Student: What is the target, and where does the binder sit?

Tutor: The target is leucine-responsive regulatory protein, a bacterial transcription regulator. The site spans a helix and neighboring strands and loops. Every structure and binding outcome here is a computed prediction, with nothing measured.

Student: The target sequence is: MDIDDIDRAILKALQKNGRITNADLAETVGLSPSACSRRLDILEKSGVIEGYTARISPEALGYKMVAIVQISLSGQFARTLAEFEEAVKRCPNIIVCYMVSGVYDYTLRVAAKDLKDYERIHRDWLSALPHVVQINSSFALRPIIERINVGID

The starting minibinder, of 76 residues, is: GPEPEAGLTPKERRKYRAKRRIYRNAFQQGYALQEEYERRAREEGMPPKEAFEAFLYEFGLILNRASEAVKAVKAQ

Backbone model:
């Protein structure tokens, strides 16, 4: 699927305001409402637009701590990795997890409300995860950039 | 679920208990550290944001030293 300049303008507008009306979007990109709606439908069905979601302040929900956690496992067998990954998926406080190259096997982003909440997560989810040998915790002191999407030229 | 120590050999149980003690002690140090920075903010004029950042930085070091100690226990 080819993404032309009009499609890029649609995506830029949605990235800025996901609640933009069809009328305002069409006006912004120079289309009729029906033409804009048709292009939007194609972008959604093709998977160029993966979905819509709200961006919610962690602070408003009481989350005061974010930890960047690096994990080493004792074994590198496929079953060991799968067991760890399934356990990670069950913890709602783990909001990002990547398998990584280097001295650690995984990096996680963990959100906690306070120190007591982080102790619970560490005890019940991180330290208890199968095959974990080492847990390195780095606490985010302040966010500098938190983007959802890459830039669109 | 199952009792965490069920089915462990005596050696495995000692390692499990040592791990639990090491992390428990690290978090107790964390709580004391948090209280000290809150005191500095309240009584010594340290800005609250700076106090919280300093606490997070130092607690991260405490917790990572605990993790190294746990790694050493598992290697025994």
């Amino acid at each position: 699927m080819d993404i032309d300049d009009i499609d890029r303008a649609i995506l830029k507008a949605l990235q800025k305001n996901g609640r933009i009306t069809n009328a305002d979007l069409a006006e912004t990109v120079g289309l009729s409402p029906s033409a804009c709606s048709r292009r939007l439908d194609i972008l959604e069905k093709s998977g160029v637009i993966e979905g819509y979601t709200a961006r919610i302040s962690p602070e408003a929900l009481g989350y005061k701590m974010v930890a960047i956690v690096q994990i080493s496992l004792s074994g590198q067998f496929a079953r060991t990795l799968a067991e760890f990954e399934e356990a990670v998926k069950r913890c709602p406080n783990i909001i990002v997890c990547y398998m990584v190259s280097g001295v650690y096997d995984y990096t996680l982003r963990v959100a906690a409300k306070d120190l007591k909440d982080y102790e619970r997560i560490h005890r019940d989810w991180l330290s208890a995860l199968p095959h974990v040998v080492q847990i390195n915790s780095s606490f985010a002191l302040r966010p500098i950039i938190e983007r959802i999407n890459v830039g669109i030229d | 679920g199952p009792e965490p120590e069920a089915g462990l050999t005596p050696k495995e149980r000692r390692k499990y208990r040592a791990k639990r003690r090491i992390y428990r002690n690290a978090f107790q140090q964390g709580y004391a550290l948090q209280e000290e920075y809150e005191r500095r903010a309240r009584e010594e004029g340290m800005p609250p944001k700076e106090a919280f950042e300093a606490f997070l930085y130092e607690f991260g070091l405490i917790l990572n030293r605990a993790s190294e100690a746990v790694k050493a226990v598992k290697a025994q």

How are the trials compared?

Tutor: Each mutates the best binder so far, the incumbent, and is judged against it.

Student: Should I expect Phe27→Tyr + Ser67→Met to boost binding?

Tutor: No, expect essentially no change, so the incumbent stays. On the binder's first helix, Tyr27 keeps phenylalanine's contacts with target Leu115, Tyr118, Glu119 and His122, adding a hydrogen bond to His122. On its second helix, Met67 trades serine's hydrogen bond to the target's Ile135 backbone for packing along that strand.

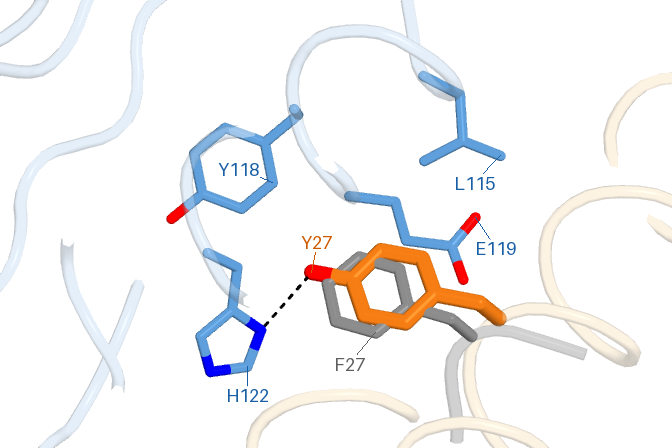
Phe27→Tyr, with the old side chain gray, the new one orange, and target Leu115, Tyr118, Glu119 and His122 blue. These views use one predicted model apiece and draw its polar contacts as dashes; the text goes by what most predictions agree on, which may be fewer bonds.

Student: Tag the Phe27→Leu + Ser67→Met variant as better, worse or a tie.

Tutor: Far worse, by prediction. The variant cannot be placed reliably on the target. It differs from the previous variant only at position 27, which suggests that leucine cannot replace a broad aromatic ring against the target helix.

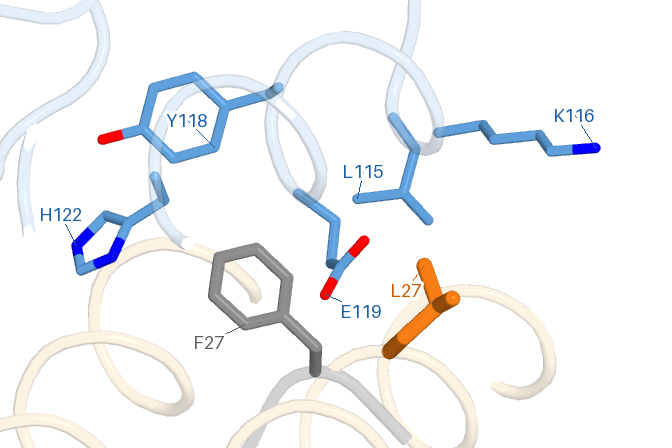
Phe27→Leu beside target Leu115, Lys116, Tyr118, Glu119 and His122.

Student: Tell me what Arg20→Lys + Phe27→Thr does to affinity for the target.

Tutor: It lowers predicted affinity sharply. Thr27 retains only target Glu119 from the ring's old partners, and Lys20, also on the first helix, loses arginine's contact with target Arg123. Threonine is probably too small to cover this patch, though either mutation could contribute.

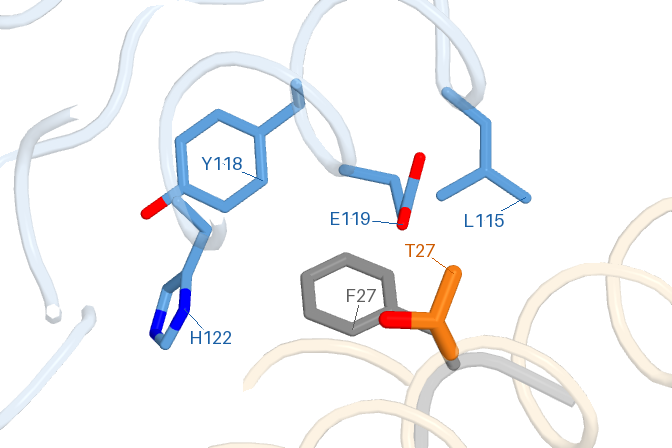
Phe27→Thr with target Leu115, Tyr118, Glu119 and His122.

Student: Predict the consequence of Phe27→Asn + Asn64→Leu for target engagement.

Tutor: Probably much weaker engagement, and no dependable bound arrangement emerges. Position 27 swaps its ring for a small polar group, while leucine on the second helix cannot reproduce Asn64's hydrogen bond to the target's Ser137 backbone. Both losses may matter.

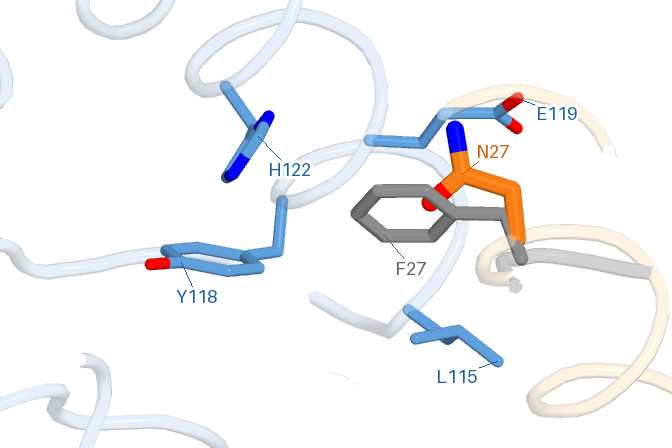
Phe27→Asn laid onto the earlier design's pose, near target Leu115, Tyr118, Glu119 and His122.

Student: How would you describe the impact of Phe27→Tyr + Tyr31→Lys on binding?

Tutor: Negative, most likely. Tyr31, on the first helix, lies against target Leu115, Lys116 and Glu119 and hydrogen-bonds to that glutamate, whereas lysine only grazes Leu115. Tyr27 keeps its packing and is tolerated in the first trial, so Lys31 is the likelier cause.

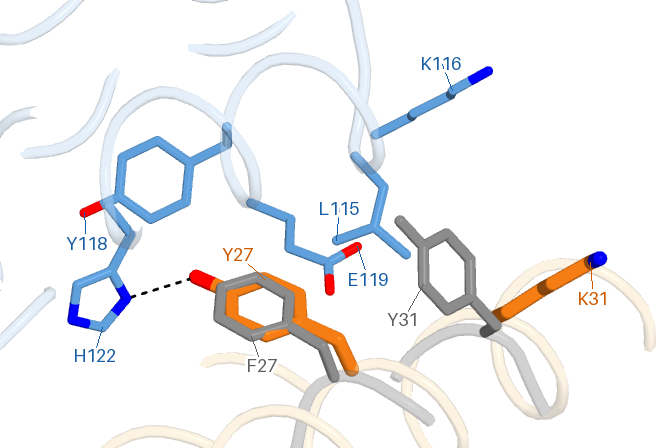
Phe27→Tyr + Tyr31→Lys with target Leu115, Lys116, Tyr118, Glu119 and His122.

Student: Should I expect Glu53→Tyr + Phe59→Tyr to boost binding?

Tutor: No, expect a decline. Both sit on the second helix. Tyr53 keeps target Leu141 and adds Arg142, and Tyr59 still meets target Leu115 and Phe139, but binder Asn64 and Lys74 lose their hydrogen bonds to the target backbone. Tyr59's hydroxyl may suit its nonpolar surroundings poorly.

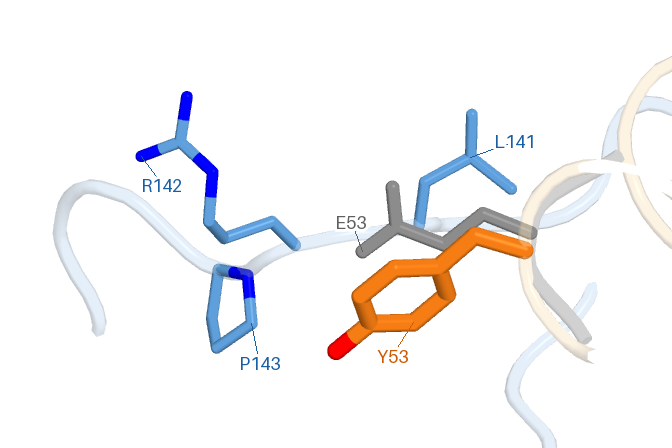
Glu53→Tyr near target Leu141, Arg142 and Pro143.

Student: Is Gly30→Phe + Lys74→Met better, worse or a tie?

Tutor: Worse, as modelled. On the first helix, Phe30 rests on target Leu115, which glycine hardly reaches. Near the second helix's end, Met74 contacts target Val133 but gives up lysine's hydrogen bond to the Val132 backbone. That loss, or the ring's bulk, may outweigh the added packing.

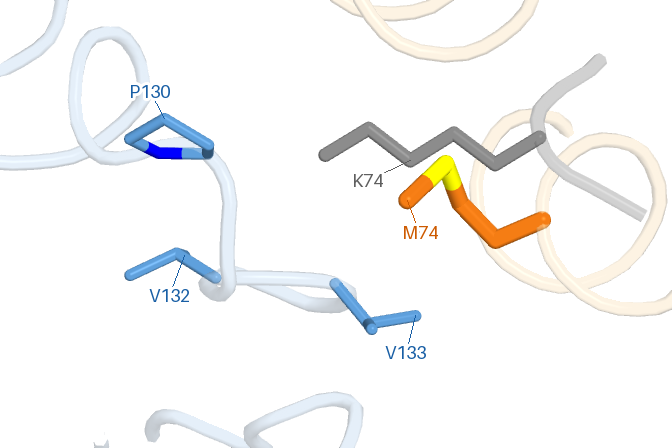
Lys74→Met beside target Pro130, Val132 and Val133.

Student: What does Tyr23→Leu + Phe59→Tyr do to affinity?

Tutor: It greatly lowers computed affinity. Tyr23, on the first helix, leans on target His122, which leucine merely brushes. Tyr59 keeps target Leu115 and Phe139, but binder Phe27 loses Leu115 and Tyr118. The pair seems to unsettle neighboring packing too.

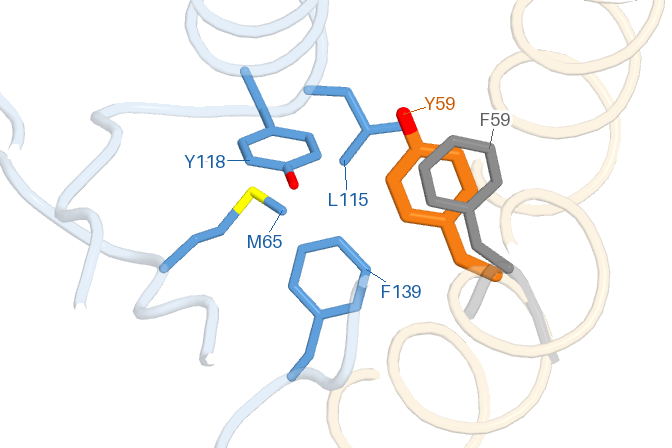
Phe59→Tyr among target Met65, Leu115, Tyr118 and Phe139.

Student: Predict the consequence of Arg20→Glu + Phe27→Leu for engagement.

Tutor: Probably far weaker engagement. Glu20 removes a positive charge near target Arg123, but makes no lasting contact, so no salt bridge results. Leu27 keeps target Tyr118, Glu119 and His122 while losing Leu115, again consistent with a need for the ring.

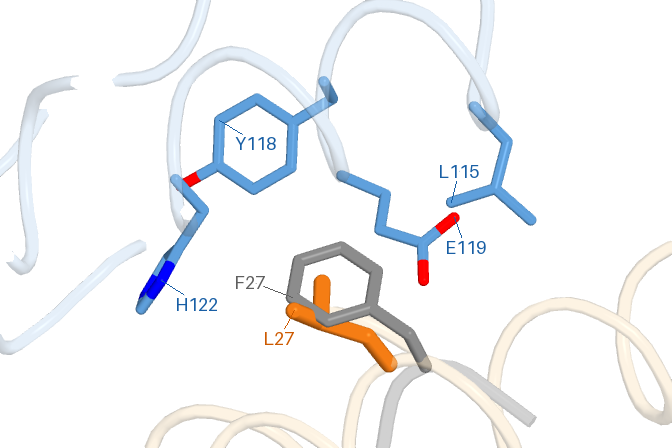
Phe27→Leu with target Leu115, Tyr118, Glu119 and His122.

Student: How would you describe the impact of Arg20→Tyr + Phe27→Arg?

Tutor: Strongly negative, most likely. The variant's placement is too uncertain to read contacts from. Arginine is large, but its flexible, charged side chain presumably substitutes poorly for a ring beside target Leu115 and Tyr118. Tyr20's share is unknown.

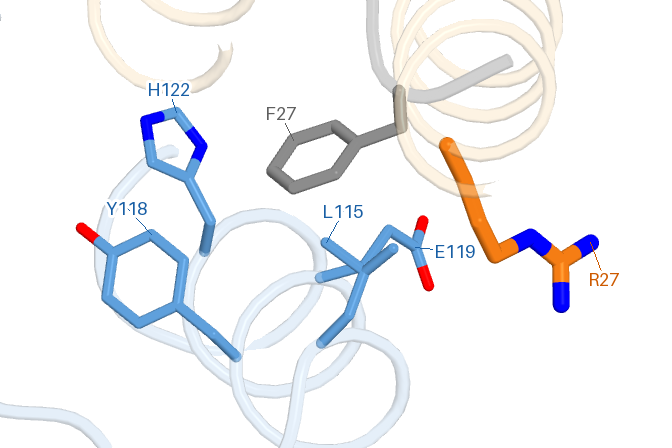
Phe27→Arg near target Leu115, Tyr118, Glu119 and His122.

Student: Should I expect Glu53→Leu + Phe55→Lys to boost binding?

Tutor: No, expect little change, so the starting design remains the incumbent. Leu53 touches target Leu141 as glutamate does, while Lys55, also on the second helix, abandons phenylalanine's contact with target Leu115. Neither original side chain looks essential, although new hydrogen bonds from binder Arg20 might mask a cost.

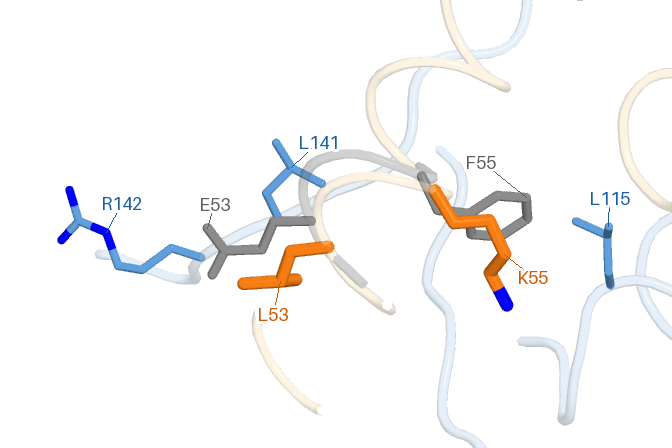
Glu53→Leu + Phe55→Lys with target Leu115, Leu141 and Arg142.

Student: Tag Gly30→Ala + Leu33→Ala as better, worse or a tie.

Tutor: Better, by prediction, and both mutations enter the incumbent. Ala30 turns glycine's glancing contact with target Leu115 into packing, and binder Phe59 gains target Met65 and Tyr118. Position 33, on the same helix, has no stable target contact either way. Ala30's methyl plausibly fills a small gap and steadies the helix, but its effect is not isolated.

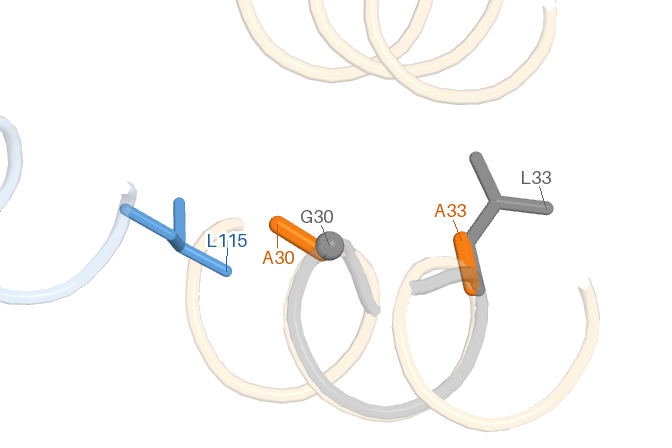
Gly30→Ala + Leu33→Ala with target Leu115.

Student: Tell me what Tyr57→Arg + Gly60→Ala does to affinity.

Tutor: It raises predicted affinity, so both mutations are carried forward too. On the second helix, Arg57 settles against target Leu141 and Ala60 against target Phe139, each firming up a marginal contact. Arginine's hydrocarbon stem can pack against leucine, and alanine adds nonpolar surface and favors helices, so either could help.

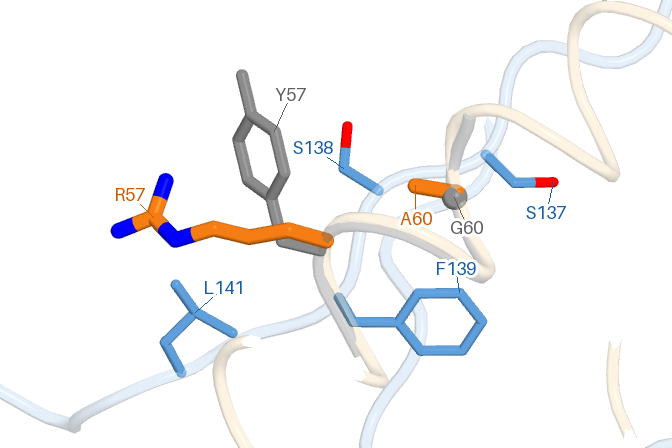
Tyr57→Arg + Gly60→Ala beside target Ser137, Ser138, Phe139 and Leu141.

Student: Predict the consequence of Tyr31→His + Phe55→Met for engagement.

Tutor: Probably no real change, and the incumbent stays. His31 preserves tyrosine's contact with target Leu115 and its hydrogen bond to Glu119, perhaps explaining why this variant holds up where the lysine one does not. Met55 lets go of Leu115, again suggesting that Phe55's contact is dispensable.

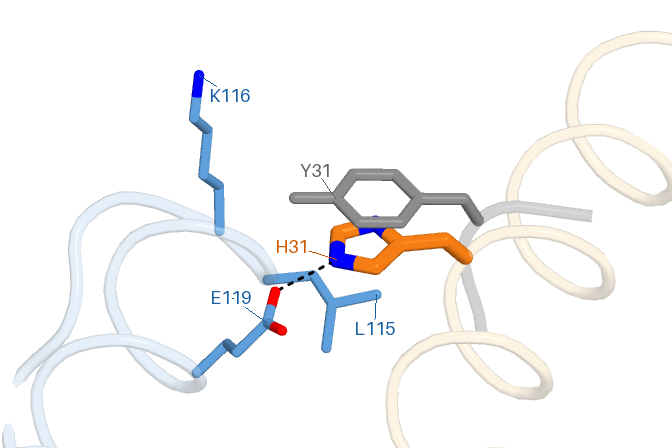
Tyr31→His near target Leu115, Lys116 and Glu119.

Student: How would you describe the impact of Tyr23→Leu + Arg57→Tyr?

Tutor: Negative, most likely. Leu23 still meets target His122, and the restored Tyr57 still meets target Leu141, though binder Leu56 loses target Met65. These contacts do little to explain the decline.

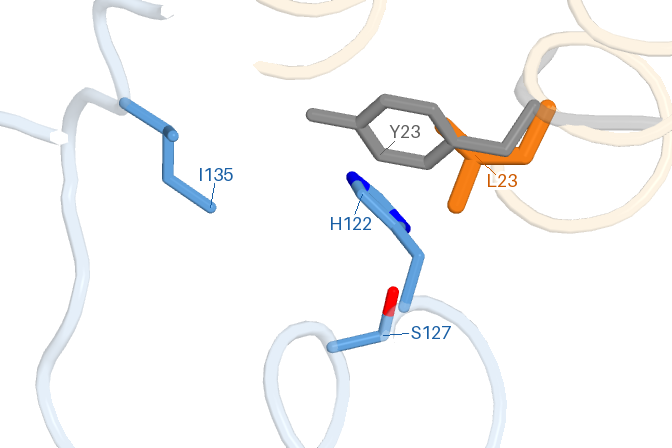
Tyr23→Leu with target His122, Ser127 and Ile135.

Student: Should I expect Lys19→Tyr + Leu63→Trp to boost binding?

Tutor: No, expect a steep decline. On the first helix, Tyr19 forfeits lysine's hydrogen bond to the target's Ser127 backbone. On the second, Trp63 keeps target Ser137 and Phe139, adding His122 and a hydrogen bond to Ser137. However, binder Asn64 and Glu68 lose hydrogen bonds to the target strand, so tryptophan's bulk may displace its neighbors.

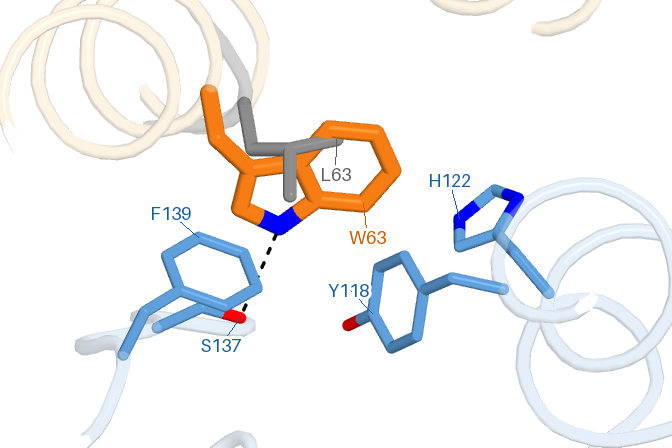
Leu63→Trp among target Tyr118, His122, Ser137 and Phe139.

Student: Is Leu56→Met + Ala60→Val better, worse or a tie?

Tutor: Worse, as predicted. Met56, on the second helix, retains leucine's contacts with target Met65, Phe139 and Leu141. Val60 spreads from target Phe139 onto Ser137 and Ser138, but binder Arg57 loses Leu141 and binder Leu63 loses Ser137. Branched valine may crowd this spot, and it favors helices less than alanine does.

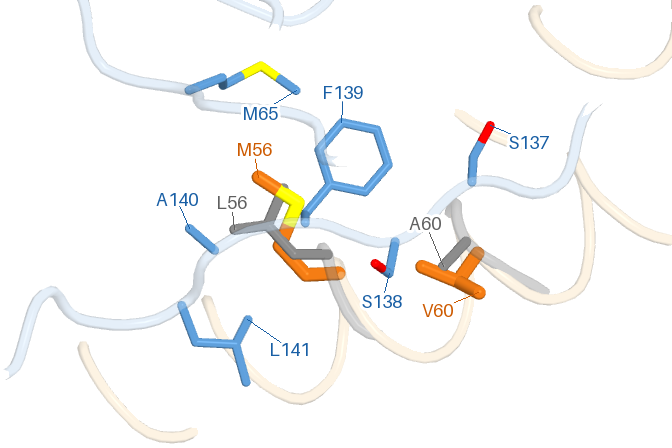
Leu56→Met + Ala60→Val with target Met65 and Ser137 through Leu141.

Student: Tell me what Arg40→Lys + Phe59→Leu does to affinity.

Tutor: It leaves predicted affinity about the same, so neither is kept. Position 40, on the first helix, has no persistent target contact with either residue. Leu59 loses target Met65 and Tyr118 but holds Leu115 and Phe139, suggesting that a nonpolar side chain suffices here without a ring.

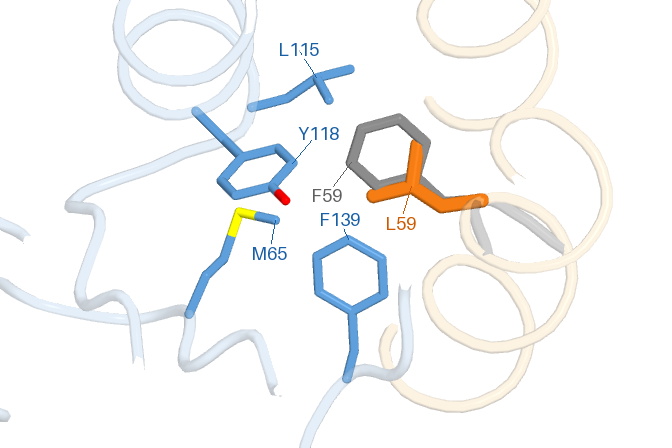
Phe59→Leu among target Met65, Leu115, Tyr118 and Phe139.

Student: Predict the consequence of Phe55→Tyr + Phe59→Tyr for engagement.

Tutor: Probably much weaker engagement. Tyr55 loses target Leu115, as do binder Ala30 and Gln34, and Tyr59 loses target Tyr118. Position 55 tolerates other replacements, whereas every variant carrying Tyr59 declines. Burying that hydroxyl without a partner is a plausible cost, though no trial tests it alone.

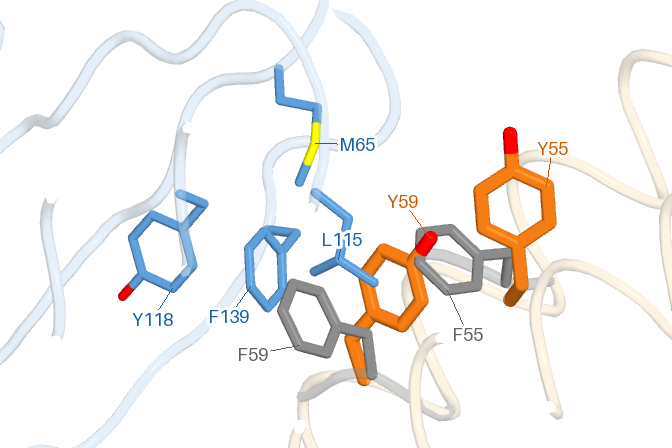
Phe55→Tyr + Phe59→Tyr with target Met65, Leu115, Tyr118 and Phe139.

Student: Which design comes out best overall?

Tutor: The one carrying Gly30→Ala + Leu33→Ala + Tyr57→Arg + Gly60→Ala. It is predicted to bind better than the start, and its interface is modelled with confidence. Its sequence is: GPEPEAGLTPKERRKYRAKRRIYRNAFQQAYAAQEEYERRAREEGMPPKEAFEAFLREFALILNRASEAVKAVKAQ

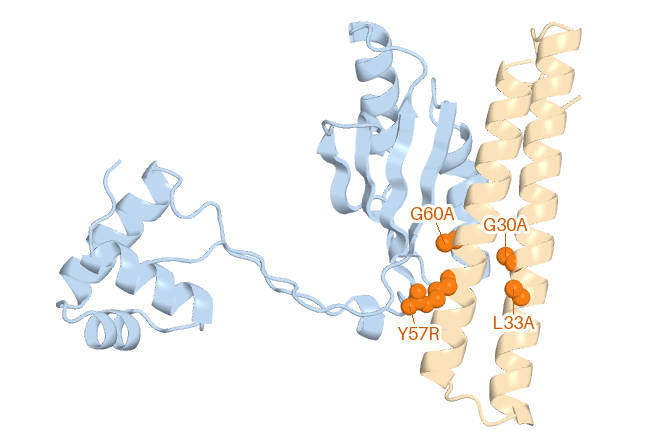
The whole final complex, with the target pale blue, the binder pale orange, and side chains that differ from the start as orange spheres.

Student: What does this target want from a binder?

Tutor: The predictions favor two helices that closely cover the target's nonpolar surface around Leu115, Tyr118, Phe139 and Leu141. Because mutations come in pairs, most individual preferences are inferences.

On the binder's first helix, they favor phenylalanine or tyrosine at 27, tyrosine over leucine at 23, and tyrosine or histidine at 31 to hydrogen-bond with target Glu119. On the second, they favor phenylalanine or leucine at 59, with leucines retained at 56 and 63. Alanine appears to suit the close approaches at 30 and 60, alongside arginine at 57, while 53 and 55 look more permissive. Around this core, the favored design keeps hydrogen bonds from binder Lys19, Asn64, Ser67, Glu68 and Lys74, largely to the target backbone.

The predictions disfavor variants that remove the ring at 27, put lysine at 31 or tyrosine at 59, or exceed alanine's size at 30 and 60 or leucine's at 63. They favor small additions that fill gaps while leaving the surrounding packing and hydrogen bonds largely intact.